User: The target is a YbaB/EbfC DNA-binding family protein from Rhodococcus, and the binder is an 84-residue minibinder.

Target sequence: MDTAETTITTATARNRSGTVSVRTTEQGLPVDLHIDQSELRYGAAQLAEQIVSLCRRATLEAAALHREELAGRGMPEGLLNRLGLPTHDDVQRARRDDARTAGSPSATGW

Starting design: MSKKEDKIFKKEIKLFEKLLEKIEKLVEKKMKGKELPEEMKDEFKEIKEELKKMKKSNKKSKKLFKAMFKNFVELIKSLAKILS

Structure prediction before any mutation:
Amino acid sequence: MDTAETTITTATARNRSGTVSVRTTEQGLPVDLHIDQSELRYGAAQLAEQIVSLCRRATLEAAALHREELAGRGMPEGLLNRLGLPTHDDVQRARRDDARTAGSPSATGW
Amino acid sequence: MSKKEDKIFKKEIKLFEKLLEKIEKLVEKKMKGKELPEEMKDEFKEIKEELKKMKKSNKKSKKLFKAMFKNFVELIKSLAKILS
């Protein structure tokens, strides 16, 4: 039994059409990228903006899952907050912001 | 960093390296034996150097991660140009 195997918290985000998806860790390291060949026709700048946006979203989702894991192990909420881990509400707020201003490059980028 | 956190971090790095390898193969296939653009060669090199630093430090460093991710974004822009 391999219960000692280390598991990594990741999450996947995809665009509305499902033609581009990115999976990252809670630290934001990309670990998988899928691009439908039909998407390659729409130009480099658009694809890059989508991938950056999806990476940000996947990272936030993975971090929220990691928070849930730590909470389930009994980590107190004060410590989770000091670690800066997002809540489910933080993820939903970020999704709402992305939908409203999708594609807008922030001066603060990643 | 605990020994468990060290293992997780190292595994995360390996997964990212596998993604980079996939990207390298895709680029090589598209180039059909031509030399990669100098900008893209530099981007791969810089990312690999940042990864070496992260492996040596064996710790979560916001500064190192931001630099590496910035280079990754530039690599993705270059990839999109080649593939388009």

How does this design sit on the target?

Expert: Every structure and outcome here is computed, with nothing measured at the bench. The binder uses two helices. On helix 1, E12 lies against target I8 and T25, while L15, F16 and L19 cover the target's L29 to D32 stretch. On helix 3, F65, M68, F69 and F72 gather around target G28 to P30, and V73, I76, A80 and L83 follow the target's helical surface from V52 to L40. Binder K60, in a loop, meets target Q27.

User: What does L15G do to the binder?

Expert: With L15G, computed binding goes down sharply. Binder L15 rests on target V31, in a strand, and the glycine candidate has no reliable placement. Glycine removes that nonpolar contact and generally loosens helices, which this particular design may be unable to absorb. The start remains the running best.

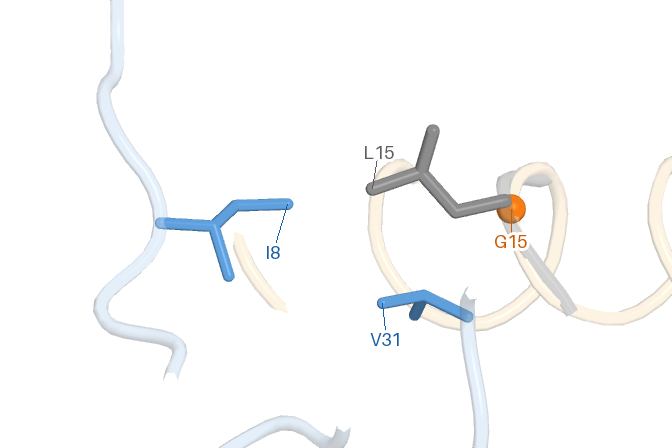
L15G is overlaid on the earlier pose near target I8 and V31, with the old side chain gray, the new one orange and target residues blue. The close-ups each come from a single predicted structure, whose polar contacts are dashed; the text counts only contacts that most of the models share.

User: What about E12R/F16Y/F65W/I76F?

Expert: The modelled interface deteriorates badly, and the candidate is dropped. The original residues touch target I8 and T25, G28 to P30, and I51; afterward, no clear binding arrangement emerges. Every replacement is larger, so crowding is plausible, but no single mutation can be blamed.

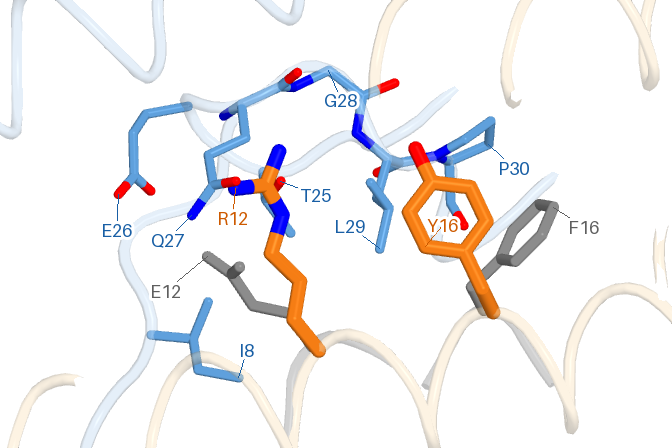
E12R and F16Y are superimposed on the earlier pose beside target I8 and T25 through P30.

User: And E12S alone?

Expert: Its predicted effect is strongly negative. Binder E12 lies against target I8 and T25, close to the like charge of E26. Serine removes that repulsion, yet the binder's position becomes uncertain, perhaps because serine is too short to preserve the packing.

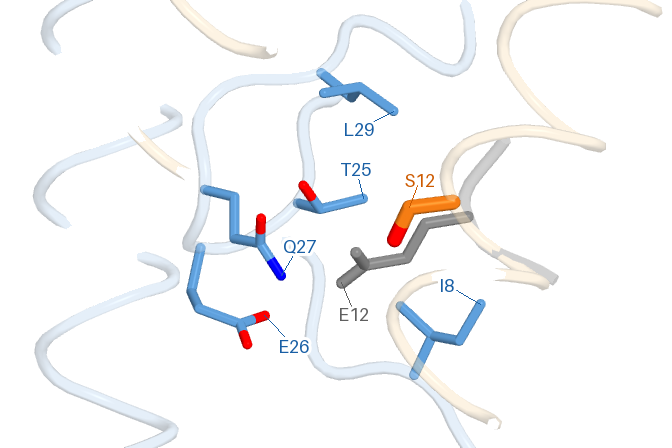
E12S is laid onto the earlier pose among target I8, T25 and E26.

User: How does E12A/F16L/K60F/F69Y fare?

Expert: Computed binding goes down steeply. In the start, these binder positions reach target I8, T25, Q27, L29 and P30, with F69 also meeting target C55 and W110. The candidate has no dependable docking, so the effects of shortening two side chains and changing two others cannot be separated.

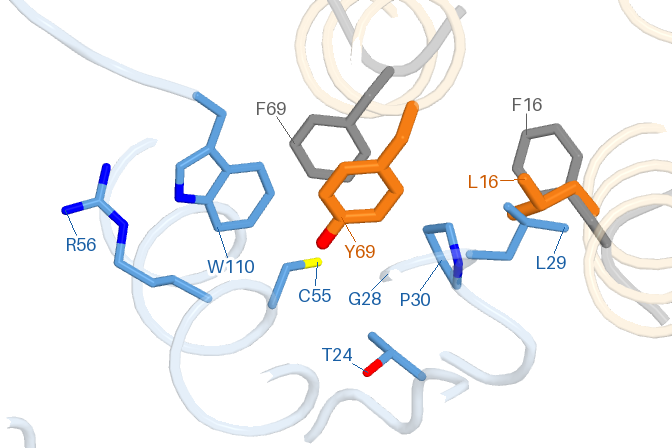
F69Y and F16L are overlaid on the earlier pose near target L29, P30, C55 and W110.

User: What happens with F16M?

Expert: The modelled interface deteriorates severely. Binder F16 covers target L29 and P30, whereas methionine leaves the complex unresolved. Aromatic rings often stack well against proline, and a flexible chain may be a poor substitute even though it is also hydrophobic.

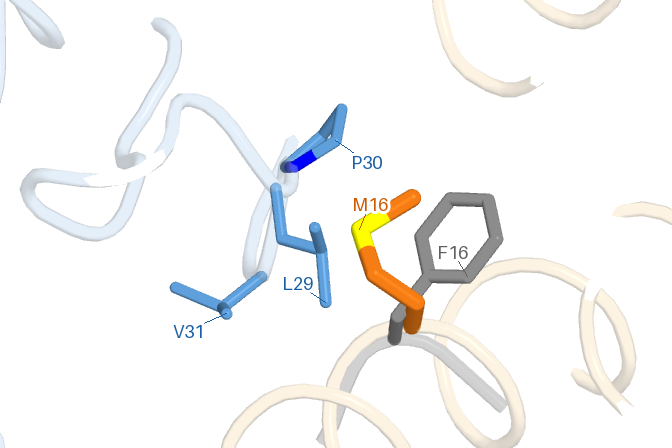
F16M is superimposed on the earlier pose beside target L29, P30 and V31.

User: What does reversing a charge with E12K do?

Expert: The predicted effect is negative, and large. Lysine could in principle pair with target E26, but no trustworthy arrangement replaces the glutamate's packing on target I8 and T25. Together with E12S, this suggests that removing the negative charge is not enough.

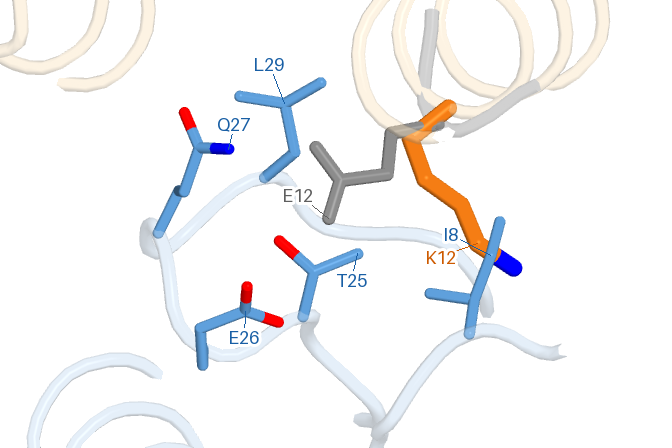
E12K is laid onto the earlier pose near target I8, T25 and E26.

User: And F72R, on helix 3?

Expert: Computed binding goes far down, so the start is still the running best. Binder F72 sits against target P30, and with arginine the binder finds no convincing seat. A likely reason is the cost of burying a charge in a nonpolar cluster.

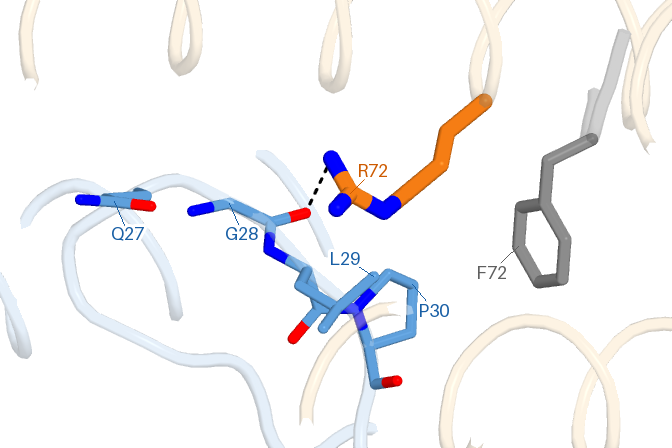
F72R is shown with target Q27, G28, L29 and P30.

User: What comes of D6R/L15G/K60P/F65I?

Expert: The modelled interface improves, and this candidate becomes the running best. Binder position 6 has no lasting target contact before or after, and G15 only grazes target V31. P60 keeps the contact with target Q27, while I65 meets Q27 in place of the phenylalanine's G28 and L29. Binder L19 also gains target L33.

Proline may stiffen the loop, and isoleucine may fit better beside it, but neither is tested alone. Notably, L15G is tolerated in this company despite its earlier result.

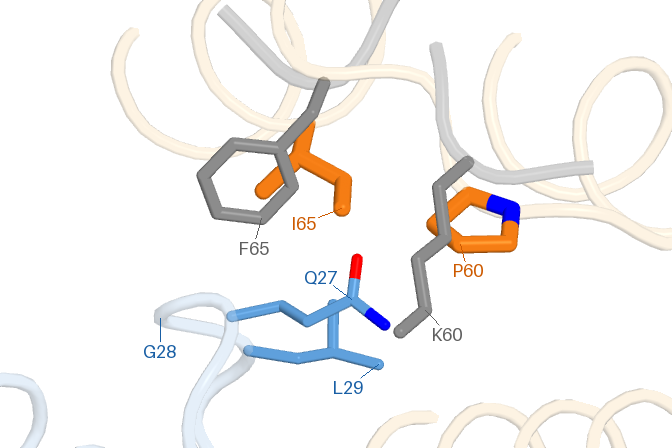
F65I and K60P appear beside target Q27, G28 and L29.

User: On that background, what does I13F do?

Expert: Its predicted effect is negative, so I13 stays. Phenylalanine turns a glancing touch on target L29 into real packing, but binder P60 loses target Q27. The ring may gain its own contact by displacing another part of the binder.

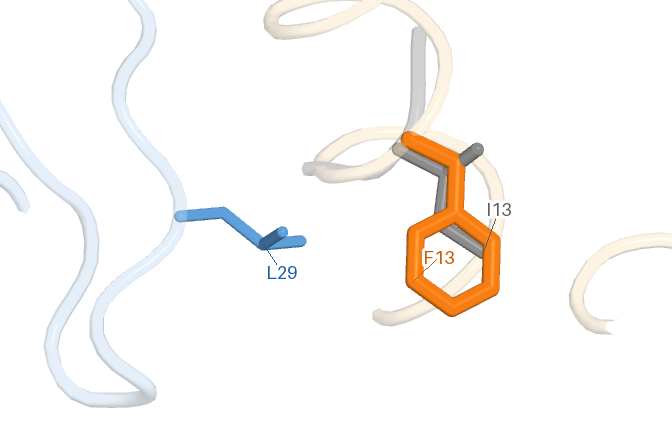
I13F is shown next to target L29.

User: How about L19F?

Expert: The modelled interface deteriorates greatly. Binder L19 spans target P30, V31, D32 and L33, and phenylalanine keeps all but V31. Farther away, binder I76 loses target I51 and binder K81 loses target A44, suggesting that the ring pushes helix 3 out of place. Binder K4 also moves away from the like charge of target R73, without rescuing the candidate.

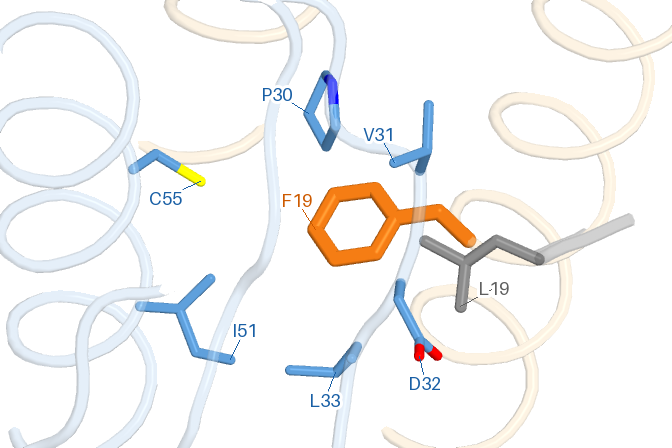
L19F appears with target P30 through L33, I51 and C55.

User: What if G15L puts the leucine back?

Expert: Computed binding is essentially unchanged, and the running best keeps G15. Leucine rests on target I8 and V31, where glycine hardly reaches V31, yet brings no clear benefit. The importance of position 15 evidently depends on the rest of the binder; the contacts do not explain why.

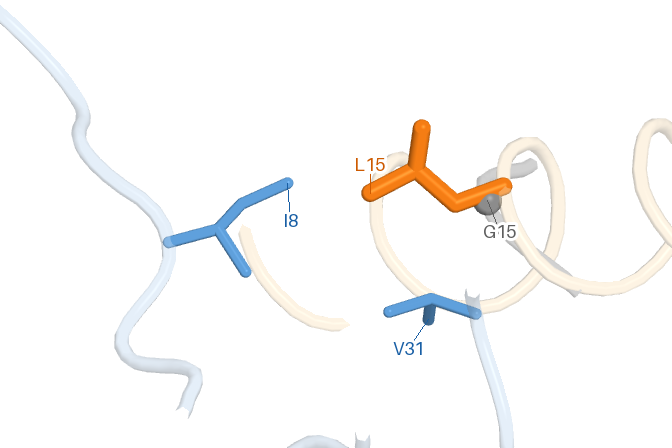
G15L is shown beside target I8 and V31.

User: What does E12Q do?

Expert: Computed binding goes up, and E12Q joins the running best. Glutamine preserves the packing on target I8 and T25 and adds hydrogen bonds to T25 and E26. Binder F9 also picks up target Q27. The amide probably suits this spot because it keeps glutamate's shape while turning repulsion into hydrogen bonding. Serine and lysine lack that shape, although their results come from the starting background.

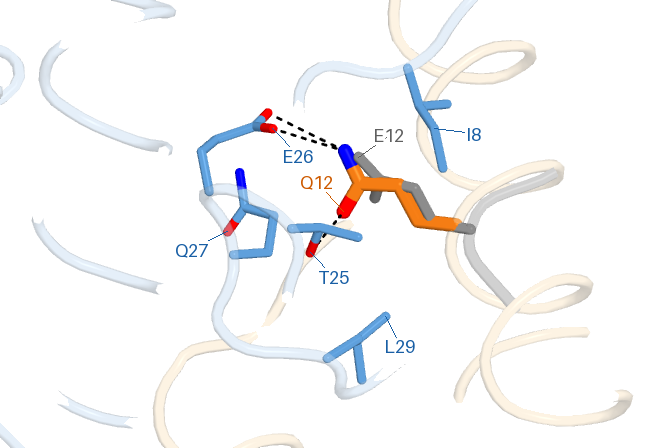
E12Q appears among target I8, T25, E26 and Q27.

User: And L19S/K66H/V73F/L83I?

Expert: The predicted effect is heavily negative, and none of these is kept. Binder L19, V73 and L83 cover target P30 to D32, V52 and L40 respectively, while binder K66 just brushes target W110. The mutated binder cannot be placed with any certainty. Lost nonpolar surface at 19 or crowding at 73 could contribute, but neither is isolated.

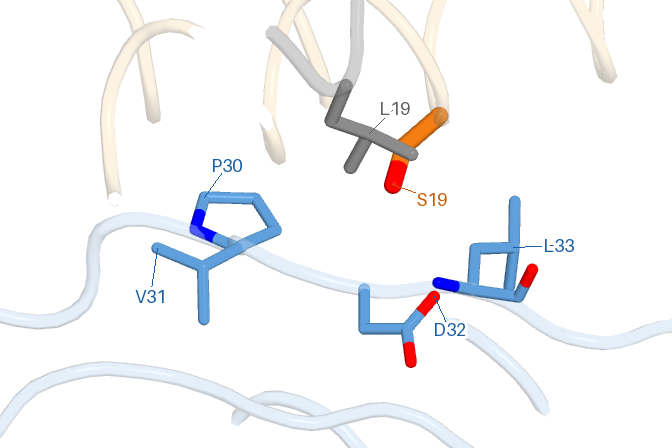
L19S is shown with target P30, V31, D32 and L33.

User: What about K3P?

Expert: The modelled interface holds about level, so K3 stays. Neither residue makes a persistent target contact. Proline usually disrupts helices, but may cost little this close to the binder's N-terminus.

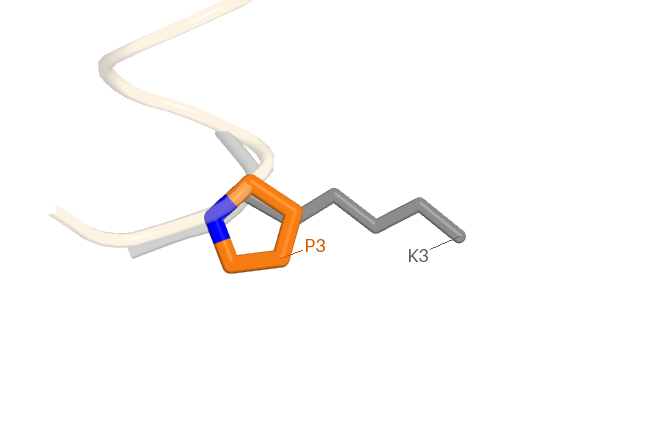
K3P is shown with no target residue near enough to draw.

User: How does the binder respond to I8R?

Expert: The predicted effect is positive, and I8R is carried forward. The binder's isoleucine only skims target T6 and I8. Arginine forms a salt bridge with target E26 and hydrogen bonds to target H66 and the T7 backbone, so its length and charge appear to suit this polar patch. Elsewhere, binder Q12, I65 and I76 gain target Q27, L29 and L33 respectively.

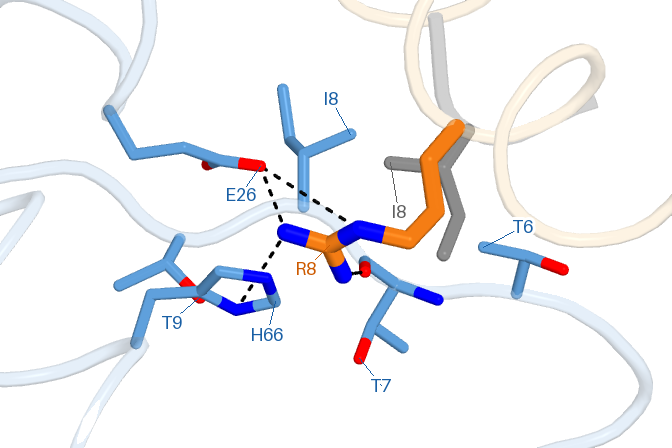
I8R appears with target T6 through T9, E26 and H66.

User: What does F69V change?

Expert: Computed binding stays about the same, and F69 is retained. The ring touches target P30, V52 and C55, while valine reaches only P30. Binder I76 trades target L47 for I51, and binder L19 and A80 lose target L33 and A44 respectively. The contacts leave it unclear why these losses cost so little.

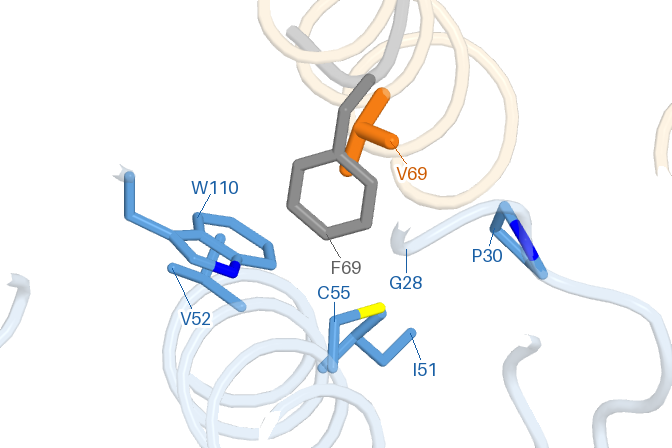
F69V is shown near target P30, I51, V52 and C55.

User: And S78L?

Expert: The predicted effect is roughly neutral, leaving the running best as it is. Although position 78 is on binder helix 3, neither serine nor leucine engages the target consistently, so the added nonpolar surface probably has nothing to cover.

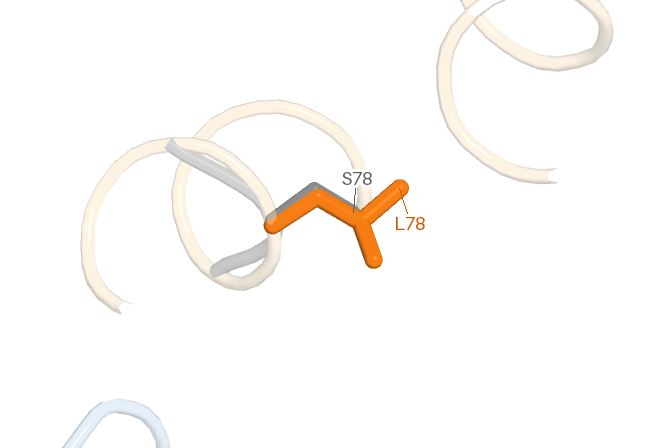
S78L is shown with no target residue within drawing range.

User: Which design is best overall?

Expert: It is the start plus D6R/I8R/E12Q/L15G/K60P/F65I. Its modelled interface improves greatly on the original and is predicted with confidence.

Final design: MSKKERKRFKKQIKGFEKLLEKIEKLVEKKMKGKELPEEMKDEFKEIKEELKKMKKSNKPSKKLIKAMFKNFVELIKSLAKILS

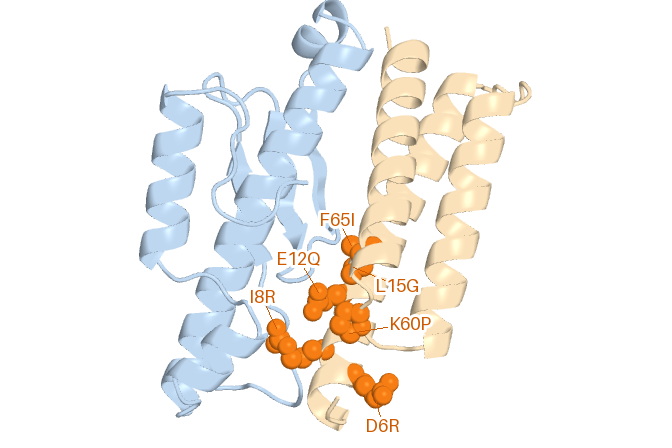
The whole final complex shows the target in pale blue and the binder in pale orange, with side chains that differ from the start as orange spheres.

User: What does this target want from a binder?

Expert: The predictions favor polar partners around target E26 and well-fitted nonpolar side chains around target P30. At the polar patch, that means a long, positive arginine at binder position 8 and a neutral glutamine at 12 that both packs and hydrogen bonds.

Around target P30, they favor phenylalanine at binder positions 16 and 72 and leucine at 19, while 69 accepts either phenylalanine or valine. Binder V73, I76, A80 and L83 extend the nonpolar face along the target's helical surface, though none is tested alone. Binder P60 and I65 meet target Q27 and L29, with support only as part of a combined change.

The predictions argue against serine or lysine at binder position 12, phenylalanine at 13 or 19, methionine at 16 and arginine at 72. The mutations at 3 and 78, away from the target, offer no clear gain. Glycine at 15 calls for caution, because its predicted cost depends on the surrounding design.